Designing a nanobody against a Bacillota BFN domain-containing protein

The surface this nanobody covers combines a helical stretch, where glutamines sit among hydrophobic side chains, with neighbouring strands that present methionine, isoleucine and phenylalanine. It belongs to a BFN domain-containing protein from Bacillota, and the sequence here may be just one domain. All structures and outcomes below are computed predictions, and none comes from an assay.

Target sequence: MLRFNVKAITMDVEGNFSVLLTDENEKKVLPIVIGPLEAQNIAIPLQGIKPPRPLTPDLLKSAIEELGGKPEKVVITDLKDDTYYAEVHIKQGDKLIKLDSRPSDAIALAVRTDMPIYLNVRLAEFTYDMADLKFEDKNE

Starting nanobody: QVQLQESGGGLVQAGGSLRLSCAASGNISNITYMGWYRQAPGKEREFVAGILVTMLFYADSVKGRFTISRDNAKNTVYLQMNSLKPEDTAVYYCAAFDFYDAAYYWGQGTQVTVSS

The predicted pose of the binder on its target:
């Protein structure tokens, strides 16, 4: 499995958001198109902002932890019909639970829990070289 | 319920500058995205600039000329438009996304006209 990190949220000319995942050397990038609600759920903890009310990913984190689960990792597992799939791996005592998830939701949880994010090696062919991409980075 | 009020539009000569303002009021505590869009006659509405939390985004056609900013104390987003061109002529709309309602709110628009 290949270790990736959340690099940025970008927006294209039509106003569509993507989350950019990069490998540890920031040479490869996997862009995943997401909606505005999903982008906000990732951006808020990424910027260290605490909203006045818990967001759905905050509630999910609390539910996992209050039920005795330990979030361990996110895996981006597959690409089917232009849709990326993810798993959230949770340890509960001696059990390993693998939850099916949208990548956007898994990433939102990962940023809140410091879980590592991995890419299944079979998806490496869908990554881009960072030097070949022209995404809007944060200007501040 | 969010209300957006745009101001600062008008007529300006090419090469000139304008500053648009969008003041948000009502139940605004859950707004984390605000942006500017524009629609020229006979064209579809297009994205101009946006701010998601603290991240800034610009359409390629306005990069280096336009600057978006936010004054959190006034709940107001600004669009500083410099080096204006006739192709910037459009009605400019402010939009806000409320993440709790999962809904966009729109202003009524302000006309910007750039003459040659």
């Amino acid at each position: 499995m290949l270790r990736f990190n959340v690099k940025a949220i970008t927006m294209d000319v039509e106003g569509n958001f993507s989350v950019l995942l990069t490998d540890e050397n920031e040479k490869k990038v996997l862009p995943i198109v997401i909606g505005p609600l999903e982008a906000q759920n990732i951006a808020i903890p990424l910027q260290g902002i605490k909203p006045p009310r818990p967001l759905t990913p905050d509630l999910l984190k609390s539910a996992i932890e209050e039920l005795g689960g330990k979030p361990e990792k996110v895996v981006i597992t597959d690409l089917k019909d232009d849709t990326y799939y993810a798993e959230v791996h949770i340890k509960q005592g001696d059990k390993l639970i693998k939850l099916d998830s949208r990548p956007s939701d898994a990433i939102a949880l990962a940023v809140r829990t410091d879980m590592p994010i991995y890419l299944n090696v079979r998806l490496a062919e869908f990554t881009y070289d960072m030097a070949d991409l022209k995404f809007e980075d944060k200007n501040e | 319920q969010v209300q957006l009020q745009e101001s600062g539009g008008g007529l300006v000569q090419a090469g000139g500058s304008l500053r648009l303002s969008c003041a948000a009021s009502g139940n605004i505590s859950n707004i984390t995205y605000m942006g500017w869009y524009r629609q020229a006659p006979g064209k579809e509405r297009e994205f101009v600039a946006g701010i998601l939390v603290t991240m800034l985004f610009y359409a390629d056609s306005v990069k280096g000329r336009f600057t978006i900013s936010r004054d959190n104390a006034k709940n107001t987003v600004y669009l500083q438009m410099n080096s204006l061109k006739p192709e910037d002529t459009a009605v400019y709309y402010c939009a806000a996304f409320d993440f709790y309602d999962a809904a966009y709110y729109w202003g009524q628009g302000t006309q910007v006209t750039v003459s040659s």

Numbering runs sequentially along each chain and follows no antibody scheme. At the start, binder Tyr33, Phe47 and Phe57 cover the strands around target Met11. Binder residues 52 to 55 in CDR2 meet the helix between target Ala39 and Gln47, while Phe97 and Phe99 in CDR3 rest on target Pro36 and Leu37. Each mutant is made from the best design so far, which I call the reference.

Mutant 1. M55E is predicted to leave the binder's hold on the target looser than that of the starting design. Met55 in CDR2 lies against target Ala43 and Gln47, and with glutamate there is no reliable pose to inspect. A plausible cost is putting a charge where a neutral side chain was partly shielded from water. The swap is dropped.

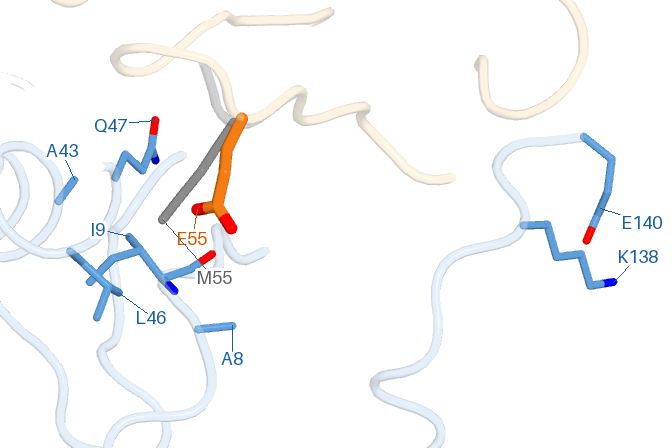
M55E near target Ile9, Ala43 and Gln47, with the old side chain gray, the new one orange and target residues blue. Throughout, dashed lines are the polar contacts of just the one model drawn; the text goes by what most predictions agree on, which may be fewer bonds.

Mutant 2. It seems from the modelling that the L52Q, F97I mutant binds less strongly than the reference. Binder Leu52 spans strand and helix, touching target Phe17, Ala39 and Gln40, while binder Phe97 covers target Pro36. The mutant cannot be placed with confidence. Lost nonpolar packing at either position could be responsible, and neither swap is kept.

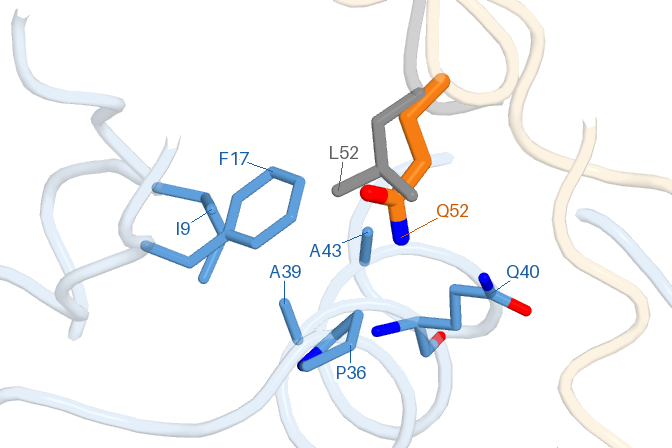
L52Q laid onto the earlier design's pose, near target Phe17, Ala39 and Gln40.

Mutant 3. If M55Q and F99Y were made, predicted binding would be improved. Binder Gln55 gives up methionine's helix contacts and hydrogen bonds to the backbone of target Ile9. Unlike glutamate, its side chain is neutral and can donate a hydrogen bond. In CDR3, Tyr99 keeps target Leu37 and also reaches Gln40 and Leu55, and the backbone of binder Thr54 gains a hydrogen bond to target Gln47. Either swap could be the useful one, and both enter the reference.

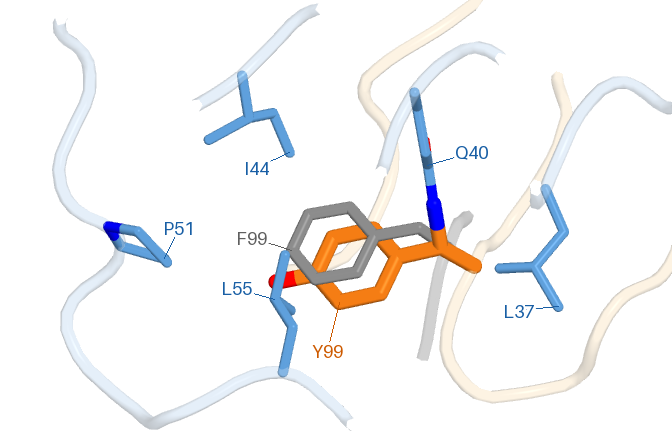
F99Y beside target Leu37, Gln40 and Leu55.

Mutant 4. If V53L and Y58W are made, binding is expected to be far better. In the reference, Val53 in CDR2 touches target Gln47 and Ile49. The longer leucine adds target Ala43 and Ile44, while binder Leu52 lets go of target Ala39 and Ala43, and binder Phe97 picks up target Gln40. Binder Tyr58 only grazes target Glu140, and tryptophan finds no lasting partner. The contacts point to leucine, though the pair does not isolate it. Both swaps carry forward.

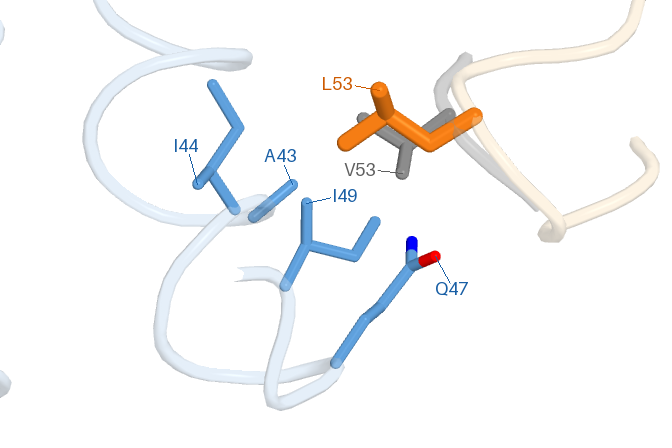
V53L among target Ala43, Ile44, Gln47 and Ile49.

Mutant 5. With L56K and Y104K, computed affinity decreases sharply. Position 56 in CDR2 has no stable contact as either residue, but Tyr104 in CDR3 rests on target Pro36 and lysine does not. The rest of CDR3 rearranges: it gains backbone hydrogen bonds to target Gln40 and a contact with Ile44, but binder Phe97 and Tyr99 both lose target Leu37. Aromatic rings pack well against proline, so I suspect the missing tyrosine. The reference stands.

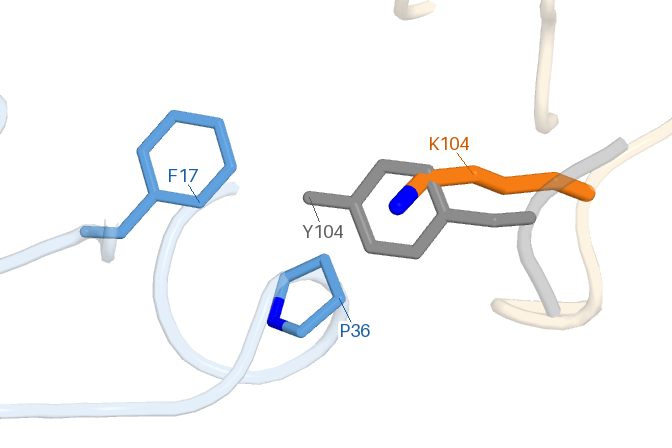
Y104K with target Phe17 and Pro36.

Mutant 6. Versus the reference, the Y99V, Y104L mutant is predicted to be much the weaker binder. By now binder Tyr99 touches target Leu37, Gln40, Asn41 and Leu55 and hydrogen bonds to Asn41. The short valine keeps only Gln40 and Leu55 of these, and binder Leu104 fails to hold target Pro36. The backbone bond from binder Thr54 to target Gln47 also goes. A new salt bridge between binder Lys63 and target Glu136 apparently cannot compensate, and both tyrosines stay.

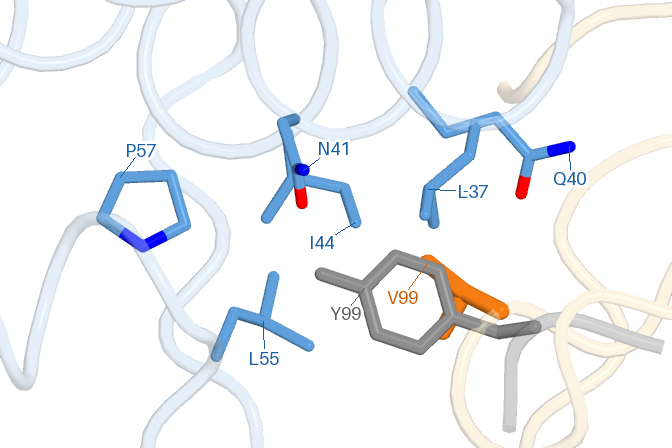
Y99V near target Leu37, Gln40, Asn41 and Leu55.

Mutant 7. F57L leaves the modelled hold on the target tighter. Phe57 in CDR2 lies across target Ile9, Thr10, Met11 and Phe17, which leucine only brushes. Its neighbours adjust: binder Leu52 trades target Gln40 for Ile9 and Ala43, and framework Phe47 trades target Gly15 for Val13. Perhaps the smaller side chain lets the surrounding surface settle better, so a residue with many contacts can still be worth replacing. Leu57 joins the reference.

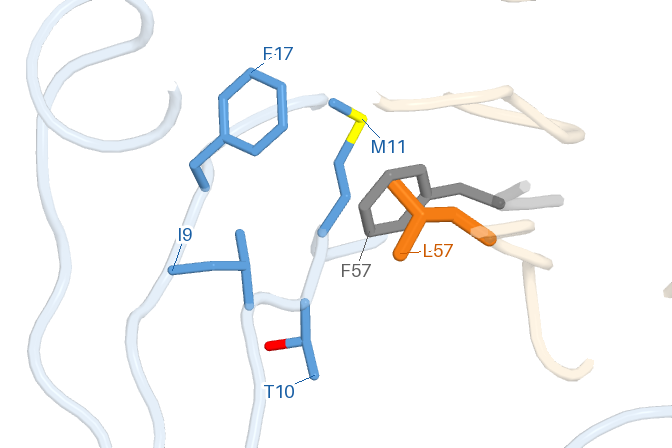
F57L over target Ile9, Thr10, Met11 and Phe17.

Mutant 8. The F97Y mutant seems, by prediction, to bind less strongly than the reference. Either ring at this CDR3 position touches target Pro36, Leu37 and Gln40, and the only loss is elsewhere, between binder Trp58 and target Asn139. The contacts do not really explain the result, though partly burying a hydroxyl may carry a cost. Phe97 is retained.

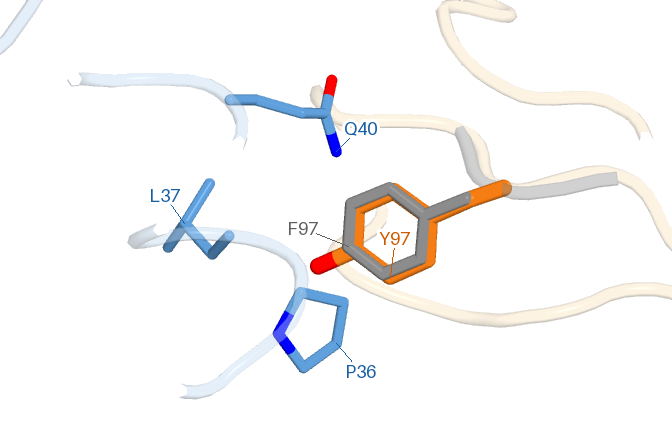
F97Y beside target Pro36, Leu37 and Gln40.

Mutant 9. If W58Y and Y100R were made, binding would be expected to suffer. In this reference binder Trp58 leans on target Asn139, and Tyr100 in CDR3 skims target Leu55. Neither replacement keeps a regular contact. The lost packing or the added charge could matter, and the pair is set aside.

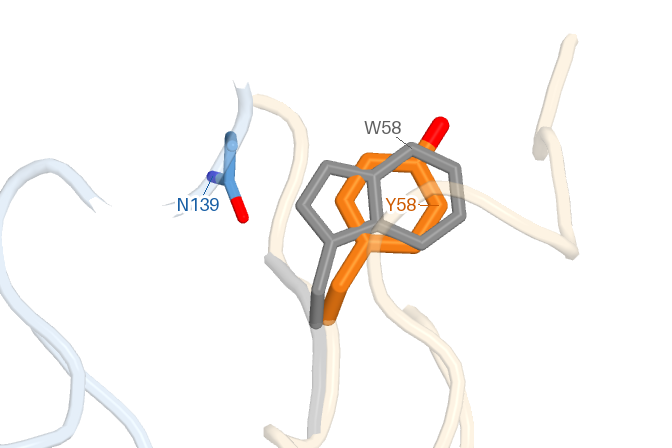
W58Y with target Asn139.

Mutant 10. If L53I and A102Q are made, predicted binding is far poorer. Binder Leu53 fits against target Ala43, Ile44, Gln47 and Ile49, whereas Ala102 in CDR3 hardly reaches target Leu37. No trustworthy pose emerges for the mutant, so altered branching at 53 and extra bulk at 102 both remain possible causes. Neither is adopted.

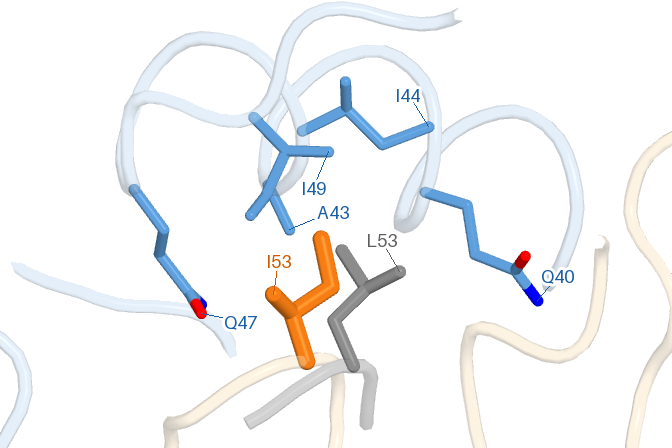
L53I near target Ala43, Ile44, Gln47 and Ile49.

Mutant 11. With L53F and W58E, affinity is expected to decrease greatly. The new contacts look attractive: binder Phe53 keeps all of leucine's partners and adds target Gln40, and binder Glu58 exchanges packing against target Asn139 for a salt bridge to Lys138. However, binder Leu52 shifts from target Phe17 to Gln40. The larger ring may displace its neighbour, and surface salt bridges often contribute little, but the cause is not isolated. The reference is unchanged.

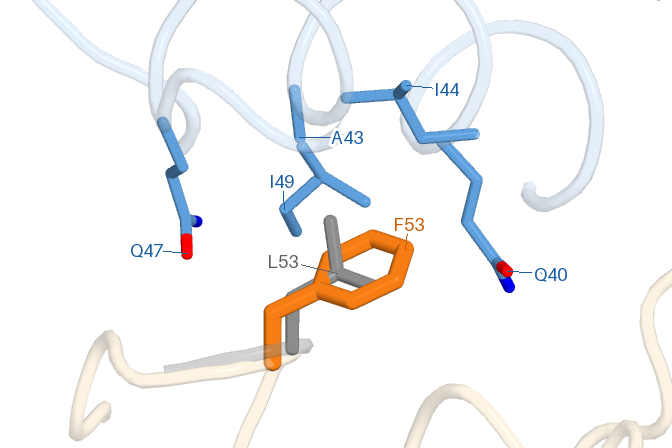
L53F among target Gln40, Ala43, Ile44, Gln47 and Ile49.

Mutant 12. Versus the reference, the Y99W mutant is computed to be a far weaker binder. Binder Tyr99 contacts target Leu37, Gln40, Asn41, Ile44 and Leu55. Tryptophan retains only Gln40 and Leu55 and loses the hydrogen bond to Asn41, while binder Phe97 slips off target Gln40. Since both valine and tryptophan shed contacts here, the site appears to suit tyrosine's particular shape and hydroxyl. Tyr99 stays.

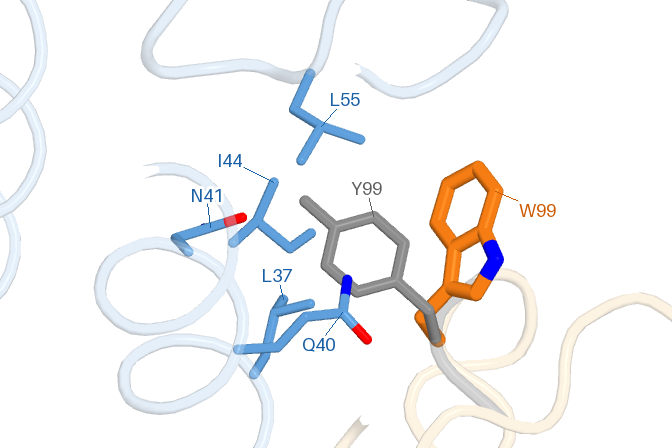
Y99W with target Leu37, Gln40, Asn41, Ile44 and Leu55.

Mutant 13. Y104Q leaves the predicted hold much looser, and the mutant has no dependable pose. Binder Tyr104 has just target Pro36 as a partner, so it is easy to overlook. This single swap shows that the position matters in its own right and, with the earlier lysine and leucine, suggests that it needs a ring. The tyrosine is kept.

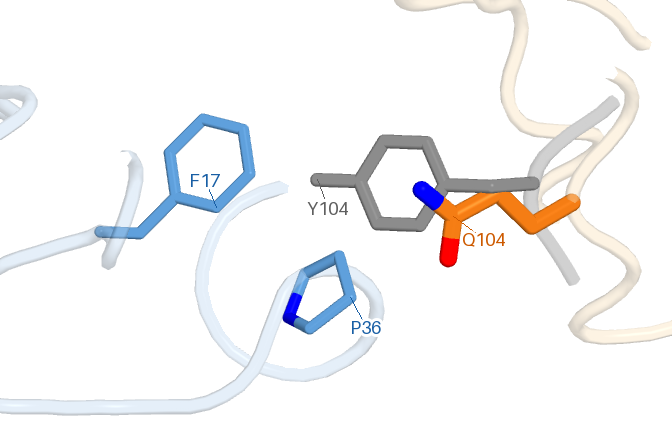
Y104Q near target Phe17 and Pro36.

Mutant 14. It seems from the predictions that the Y33R, Y100N mutant binds far less strongly than the reference. Tyr33 in CDR1 covers target Met11 and Phe17, while binder Tyr100 makes only glancing contact with target Leu55. The mutant's placement is uncertain. Arginine against a hydrophobic patch is my main suspect, although asparagine may contribute. Both swaps are discarded.

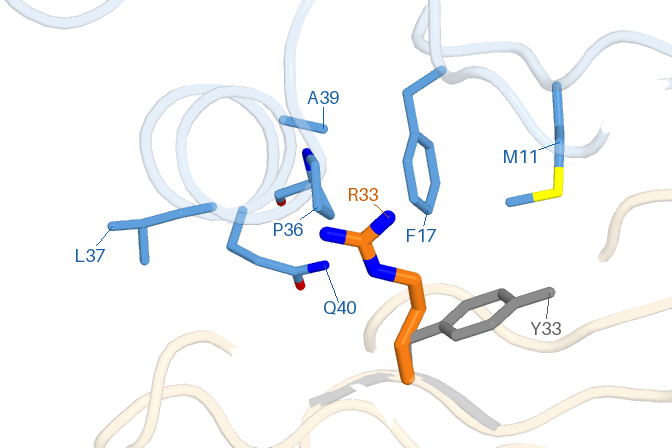
Y33R laid onto the earlier design's pose, near target Met11, Phe17 and Pro36.

Mutant 15. If W58H and Y100F were made, modelled binding would be improved. The old side chains touch target Asn139 and, faintly, Leu55, yet neither new one holds a persistent contact. The gains are hydrogen bonds to the backbone of the target's C-terminal tail: from the backbones of binder Thr54 and Leu56 to target Glu140 and Lys138 respectively, and from binder Lys63 to target Lys134. The effect looks indirect and cannot be assigned to one swap. Both enter the reference.

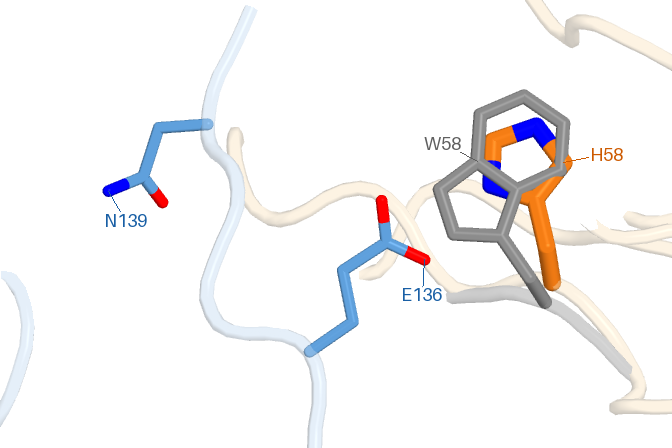
W58H with target Glu136 and Asn139.

Mutant 16. If L53I is made alone, binding is expected to be poorer. Binder Ile53 still meets target Ala43, Ile44 and Gln47 but misses Ile49. Isoleucine branches closer to the backbone than leucine, so this looks like a matter of shape. The drop is smaller than in mutant 10, which hints that A102Q also hurt, although the reference has since changed. Leu53 remains.

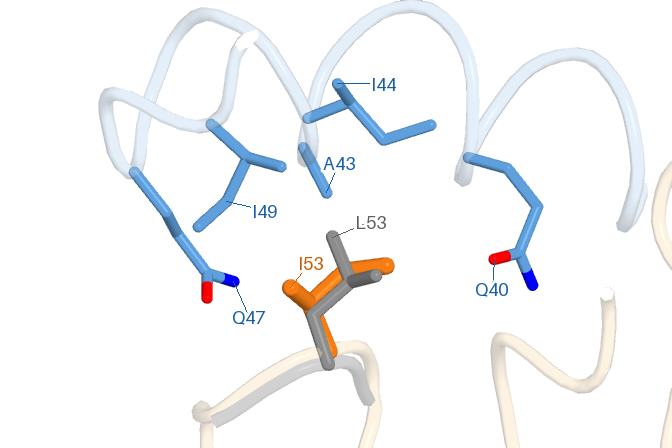
L53I beside target Ala43, Ile44, Gln47 and Ile49.

Mutant 17. With T54R and L56P, predicted affinity stays about where it is. Binder Arg54 still hydrogen bonds to target Gln47 and adds packing against Ile49, but loses the backbone bond to target Glu140. Binder Pro56, which lacks a backbone NH, gives up leucine's hydrogen bond and packing along target Lys138 to Glu140. Framework Lys63 and Arg70 also lose bonds to the tail, while binder Phe100 gains target Leu55. Either the gains offset the losses or the tail contacts are worth little. The reference is retained.

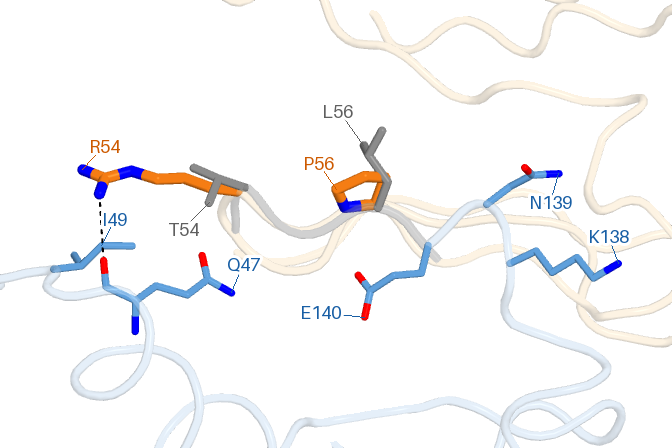
T54R and L56P with target Gln47, Ile49, Lys138, Asn139 and Glu140.

Mutant 18. Versus the reference, the I51L, F97P mutant is predicted to be by far the weaker binder. Ile51 in CDR2 touches target Glu140, and binder Phe97 covers target Pro36, Leu37 and Gln40. There is no convincing pose afterwards. Proline removes the aromatic ring and constrains the CDR3 backbone, making it the likelier cause, though I51L is not tested separately. Neither is kept.

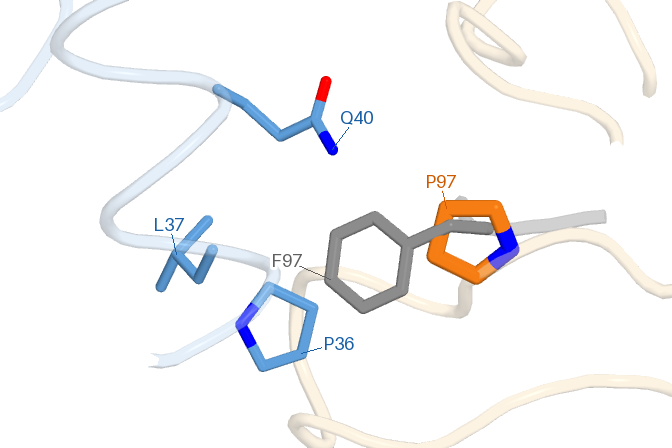
F97P laid onto the earlier design's pose, near target Pro36, Leu37 and Gln40.

The best design overall is mutant 15, which carries V53L, M55Q, F57L, Y58H, F99Y and Y100F relative to the start. It is predicted to bind far better than the starting nanobody, and its interface is modelled with confidence.

Final nanobody: QVQLQESGGGLVQAGGSLRLSCAASGNISNITYMGWYRQAPGKEREFVAGILLTQLLHADSVKGRFTISRDNAKNTVYLQMNSLKPEDTAVYYCAAFDYFDAAYYWGQGTQVTVSS

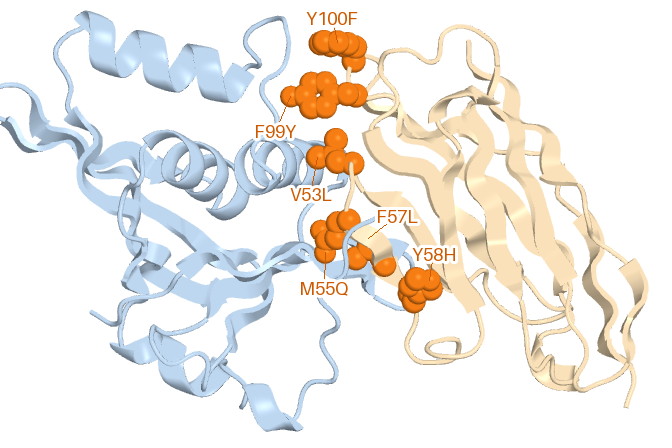
The whole final complex, with the target pale blue, the binder pale orange and side chains that differ from the start as orange spheres.

On the target's helix, the predictions favor closely fitted side chains. In CDR3, that means phenylalanine at 97 and tyrosine at 104 around target Pro36, plus tyrosine at 99 reaching target Asn41. In CDR2, it means leucine at 53, spanning target Ala43 to Ile49. Single swaps support each of these choices. Binder Thr32 and Thr54 add hydrogen bonds to target Gln40 and Gln47.

Over the strands, the predictions favor leucine over phenylalanine at binder position 57. With less certainty, since the evidence involves paired swaps, they favor binder Tyr33 and Leu52 against target Phe17, and a neutral glutamine at 55 bonded to the backbone of target Ile9.

They argue against glutamate at binder position 55, charged or small polar replacements for the hydrophobic contacts, and even conservative swaps at 53, 97 and 99 once those fit. Contacts with the target's tail appear more negotiable, and neither mutant that gains a salt bridge there while disturbing the central packing is predicted to come out ahead.